# Tuning a minibinder against a LytTR domain protein

The target is a LytTR family transcriptional regulator DNA-binding domain-containing protein from Eubacteriales. Its site combines helices, strands and loops, with hydrophobic side chains among charged and polar ones.

Target sequence: MVENNVESVRENDRYLEAIINRKKRTIPIASIEYVESRGRKIVLHLGCGEMTFYSKISEIEEKLVNNGFVRVHQSFMVRMADISKISRTAIKCGKIEVPVSRRYYGELRKILE

Starting minibinder, 63 residues: QSLLRKLRFLWKMLKYAKKNPGAGSPEYIRQLKDALENTWRRYYRAKAANAADDDDDDDDDDQ

Backbone model:
Amino acid sequence: MVENNVESVRENDRYLEAIINRKKRTIPIASIEYVESRGRKIVLHLGCGEMTFYSKISEIEEKLVNNGFVRVHQSFMVRMADISKISRTAIKCGKIEVPVSRRYYGELRKILE
Amino acid sequence: QSLLRKLRFLWKMLKYAKKNPGAGSPEYIRQLKDALENTWRRYYRAKAANAADDDDDDDDDDQ
Repeated sequence: MVENNVESVRENDRYLEAIINRKKRTIPIASIEYVESRGRKIVLHLGCGEMTFYSKISEIEEKLVNNGFVRVHQSFMVRMADISKISRTAIKCGKIEVPVSRRYYGELRKILE
Repeated sequence: QSLLRKLRFLWKMLKYAKKNPGAGSPEYIRQLKDALENTWRRYYRAKAANAADDDDDDDDDDQ
């Protein structure tokens, strides 16, 4: 209550809330390596494991962008700072490679090439 | 437009600093990441606003 004016806004902006195994969880966005959509679920890849919950990328996209993520495919978001290479079909980020769709490639190459 | 040029510059600077251990301190790399992420957020919001309001031609483009 006392810190609501400043600190609560930063804390809310820095994490996701989700229902996982019927329990409300708070996930620090800084712990997420990349985000994947599988069917009607979001998969958060955390390095040490995965967290999965019902949602759409579009519902969490803005908050992820505010924390340094970029959408590269209808089913993937990655950290912009971790991107090392882009091609017409894929993006390398850290140790992983994810597909890039044509829709997103056109904009991303303006920044990354 | 100026945001795009800034994004390209910051991304290149960050990539160089991470690739060359002597080119940047951890603090300098963190500053580049913060600047890149802030500029990306601003660029994203500007693009989203244009997509949502393409049909609305108001007098105040900036306001």

The binder's first helix meets the target around A81–S84 and K110–L112, while its second reaches E61–V70, M80, A81, E107 and I111. All structures and outcomes here are computer predictions, not measurements. Each step makes substitutions in the incumbent, the best design so far.

## L4I+L14M

What follows from L4I+L14M, two conservative substitutions in the first helix?

The ranking is essentially unchanged, and the incumbent stays. I4 still rests against target K110 and I111, and M14 against target A81, so both positions seem to accept a similar hydrophobic residue.

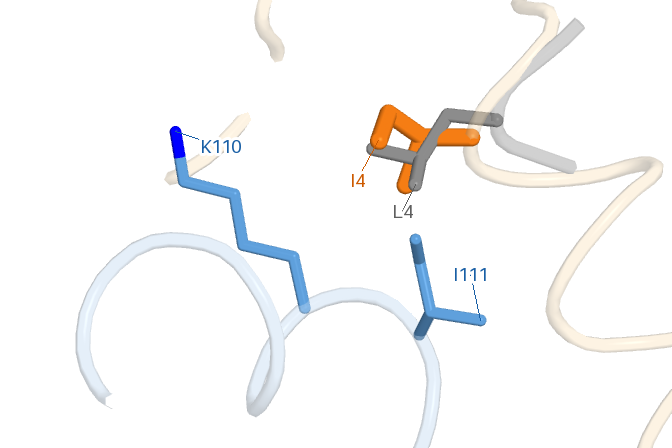
L4I beside target K110 and I111, with the old side chain gray, the new one orange and target residues blue. These views use one predicted model apiece and draw its polar contacts as dashes; a bond that most other predictions lack is treated as absent in the text.

## Y44R

How does Y44R, in the second helix, fare?

It ranks lower. Tyrosine hydrogen-bonds to target E61 and lies against E61 and V65. Arginine keeps only the V65 contact, forming no salt bridge despite its complementary charge.

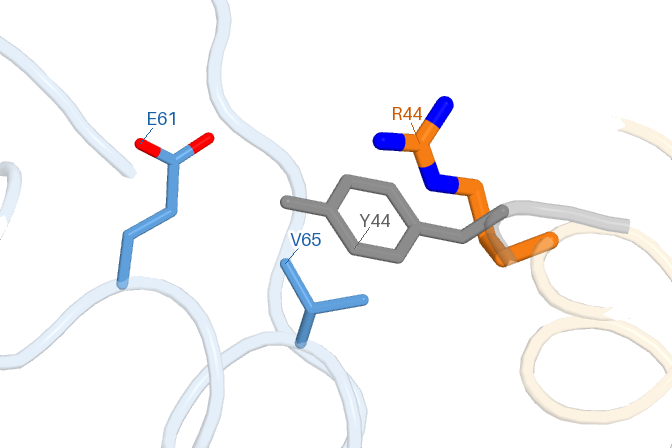
Y44R with target E61 and V65.

## K15Y

What does K15Y do in the first helix?

It is predicted to weaken binding. Lysine donates a hydrogen bond to the backbone of target S84, whereas tyrosine only leans on that residue, apparently a poor exchange.

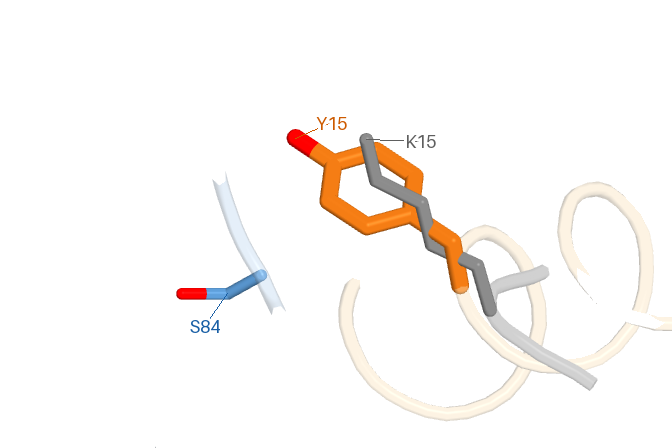
K15Y with target S84.

## Y43W+R45G

Where does the second-helix pair Y43W+R45G rank?

It scores far below the incumbent. The variant cannot be placed reliably, so its contacts are unknown. Y43 and R45 hydrogen-bond to target E107 and N66, respectively. Losing either bond could matter, as could glycine's tendency to loosen helices.

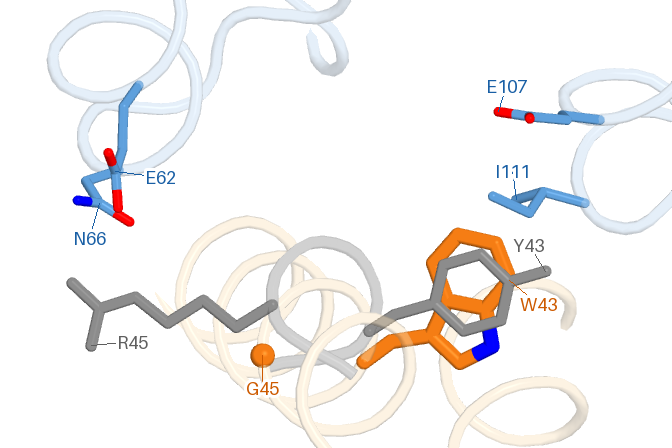
Y43W+R45G with target E62, N66, E107 and I111.

## L7F+L36D

What happens with L7F+L36D, one substitution in each helix?

This is a far poorer predicted binder, with no dependable bound structure. In the incumbent, L7 touches target I111, and L36 covers target M80 and A81. Burying aspartate there is probably costly, though the bulkier F7 may contribute.

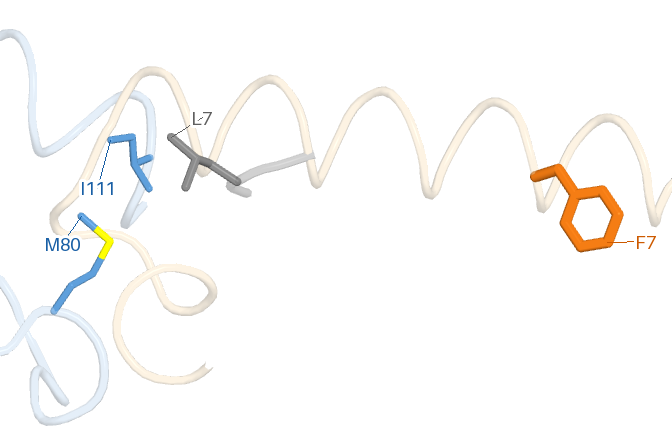
L7F laid onto the earlier design's pose, with target M80 and I111.

## W11I

How does W11I, in the first helix, compare?

It ranks higher and becomes the incumbent. Tryptophan contacts target I83 and L112, while isoleucine contacts I111 and L112. Binder Y43 also gains packing against target E107 and I111, although L4 and R8 lose theirs against target K110. The smaller side chain may let the helices settle more favorably.

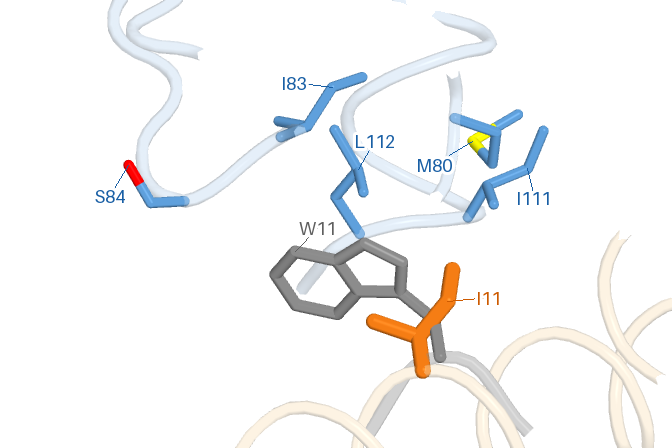
W11I with target M80, I83, S84, I111 and L112.

## I11V+R45S

Does I11V+R45S, which shortens two side chains, change the ranking?

It scores about level with the incumbent and is not kept. V11 retains target L112 but loses I111, and S45 drops the hydrogen bond to target N66. Binder R8 regains packing against target K110, which may compensate.

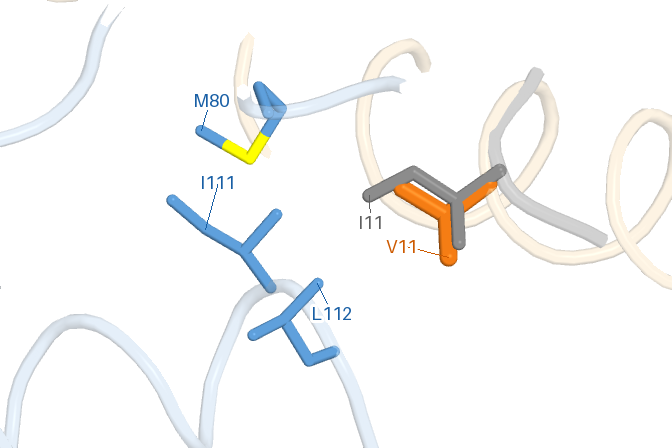
I11V with target M80, I111 and L112.

## L4K+R41A

What is the effect of L4K+R41A?

Predicted binding weakens. L4 sits against target I111 and R41 against target N66, but their replacements only graze the surface. Binder W40 also loses contact with target G68 and I111. Looser packing is a plausible cause, and either substitution could be responsible.

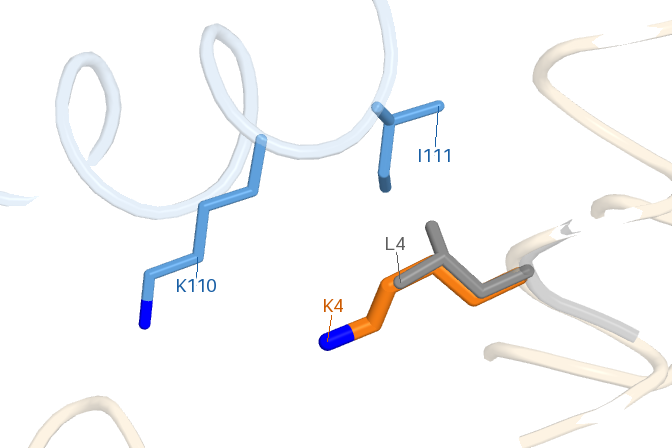
L4K with target K110 and I111.

## L4F+L36V

How does the design respond to L4F+L36V?

It scores above the incumbent, and both substitutions carry forward. F4 reaches target K110 as well as I111, while V36 keeps leucine's contacts with target M80 and A81. Binder R8 gains a hydrogen bond to the backbone of target E113. These gains may outweigh the contacts that binder I11, W40 and Y43 lose with target I111, but neither substitution is tested alone.

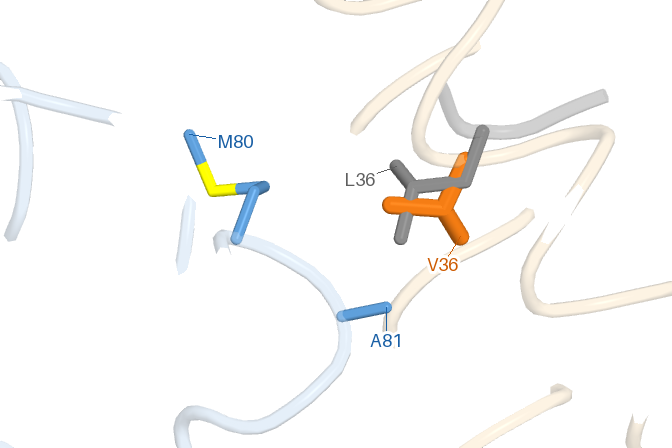
L36V with target M80 and A81.

## R8I+K12R

What comes of R8I+K12R in the first helix?

The pair ranks far lower, and its placement is uncertain. In the incumbent, R8 hydrogen-bonds to the target backbone at K110 and E113, and K12 does so at E113. Isoleucine's side chain cannot make such bonds, so R8I is the likelier cause.

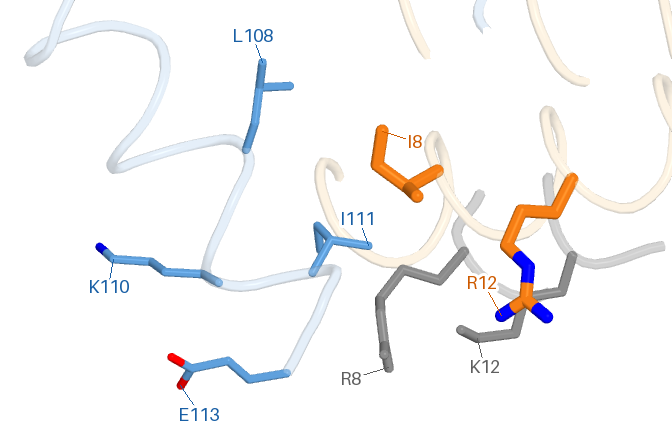
R8I+K12R with target L108, K110, I111 and E113.

## K12Y+Q63N

Where does K12Y+Q63N leave the design?

It is a poorer predicted binder. Y12 gives up lysine's hydrogen bond to the backbone of target E113, which may explain the drop. Position 63, at the tip of the binder's tail, has no lasting target contact in either form.

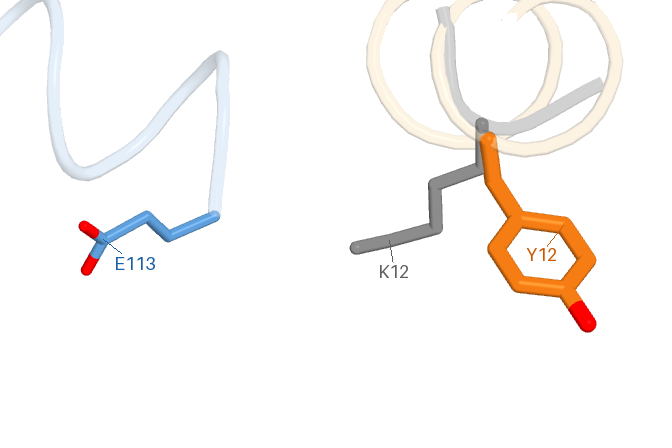
K12Y with target E113.

## Y44K+D61W

How does Y44K+D61W score?

It falls below the incumbent. K44 touches target V65 as tyrosine does, and binder position 61 remains unengaged. However, binder V36 loses target M80 and W40 loses target V65, suggesting an indirect cost to nearby packing.

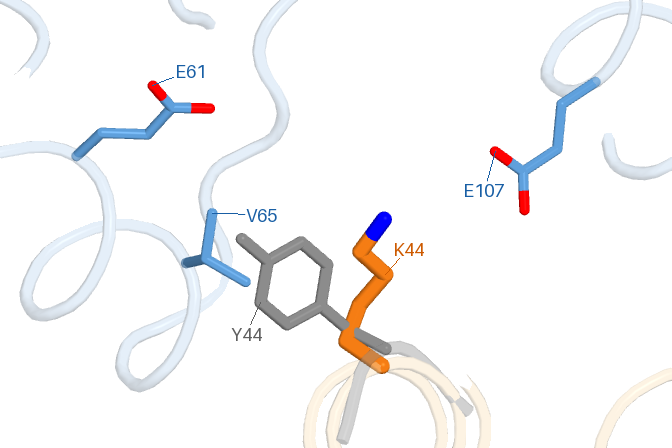
Y44K with target E61, V65 and E107.

## F4Y+L7V

What do the first-helix neighbors F4Y+L7V bring?

They are predicted to weaken binding greatly. Y4 keeps target I111 but loses K110, and the shorter V7 scarcely reaches I111. Binder V36 also loses target M80. The fit here appears sensitive to shape, though the two effects cannot be separated.

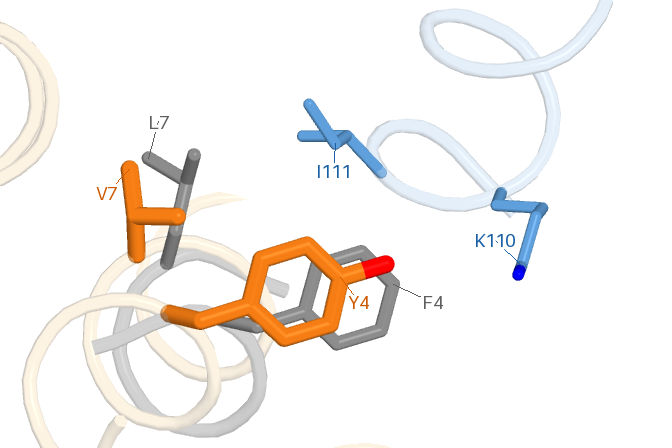
F4Y+L7V with target K110 and I111.

## K12L+Q63P

What results from K12L+Q63P?

The variant ranks far lower. L12 lacks the hydrogen bond to target E113, and the binder shifts, separating V36 from target M80 and W40 from target G68. Position 63 still makes no stable contact, so K12L seems the likelier cause.

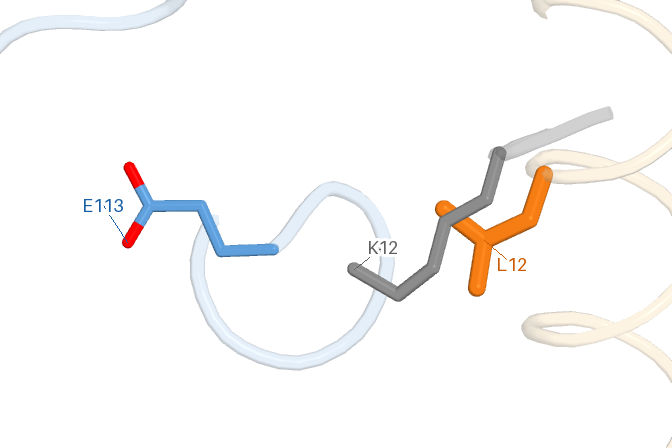
K12L with target E113.

## K12R+D61E

How does the charge-preserving pair K12R+D61E fare?

Predicted binding is about the same, and the incumbent remains. R12 keeps the bond to the backbone of target E113, while binder position 61 stays unengaged. This tolerance supports R8I as the cause of the earlier drop with R8I+K12R.

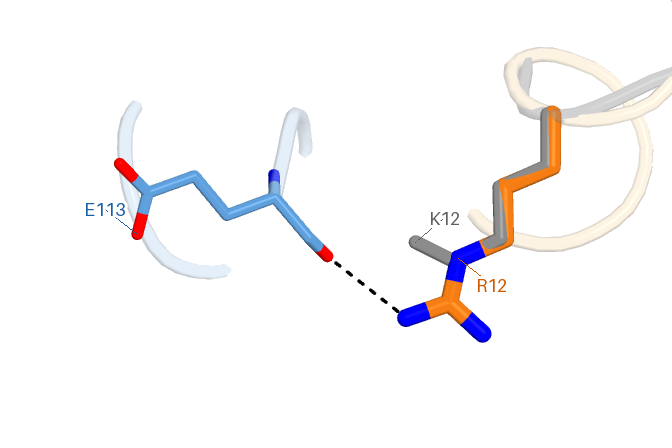
K12R with target E113.

## M13K+R45H

What does a step with M13K+R45H produce?

It gives a better predicted binder, which becomes the incumbent. H45 preserves arginine's hydrogen bond to target N66 and adds packing against target E62. That may explain the gain, although position 13, with no persistent target contact before or after, could help indirectly.

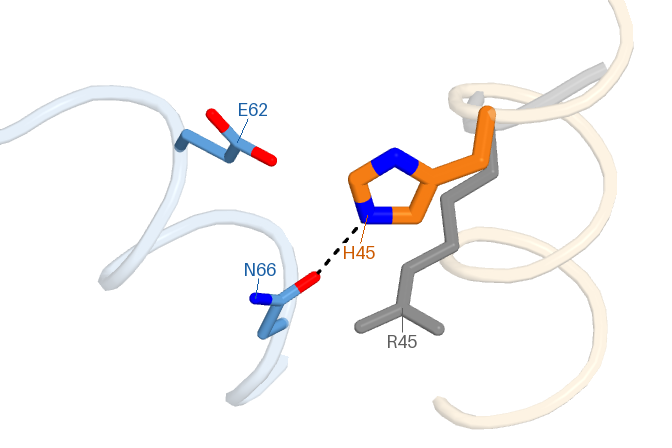
R45H with target E62 and N66.

## L7R+K47A

How does L7R+K47A compare?

It scores far below the incumbent, with no trustworthy bound arrangement. L7R puts a charge where leucine meets hydrophobic target I111, and K47A removes a salt bridge to target E107. Either could be damaging.

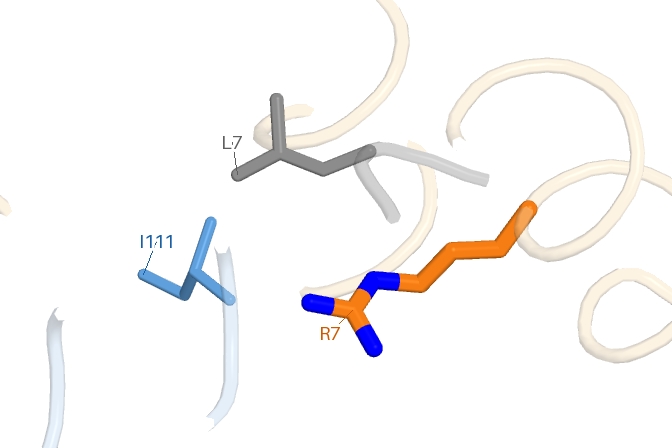
L7R laid onto the earlier design's pose, with target I111.

## L4F+W11I+M13K+L36V+R45H

The best design overall carries these five substitutions and ranks far higher than the start, with a confidently predicted interface.

Final sequence: QSLFRKLRFLIKKLKYAKKNPGAGSPEYIRQLKDAVENTWRRYYHAKAANAADDDDDDDDDDQ

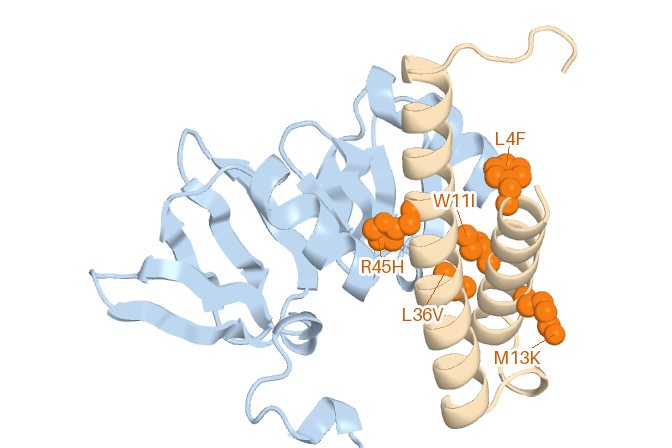
The final complex, with the target pale blue, the binder pale orange and side chains that differ from the start as orange spheres.

The predictions favor hydrophobic binder residues of well-matched size: F4 and L7 against target I111, I11 against target M80 and L112, and V36 against target M80 and A81. Binder W40, never varied, contacts target V65, V70 and M80 and hydrogen-bonds to the backbone of F69. Beside target V65, designs with Y44 outrank those with a basic residue there.

Around this core, they favor long hydrogen-bond donors that reach the target backbone: R8, K15, and lysine or arginine at 12, although the K12 bond is not among the final model's contacts. On the second helix, H45 meets target E62 and N66, while Y43 and K47 engage target E107.

The predictions disfavor charge at binder positions 4, 7 and 36, replacing L7, hydrophobic or aromatic residues at 8, 12 and 15, and removing the partners of target E107. Most of these warnings rest on paired substitutions, so each position's share remains an inference.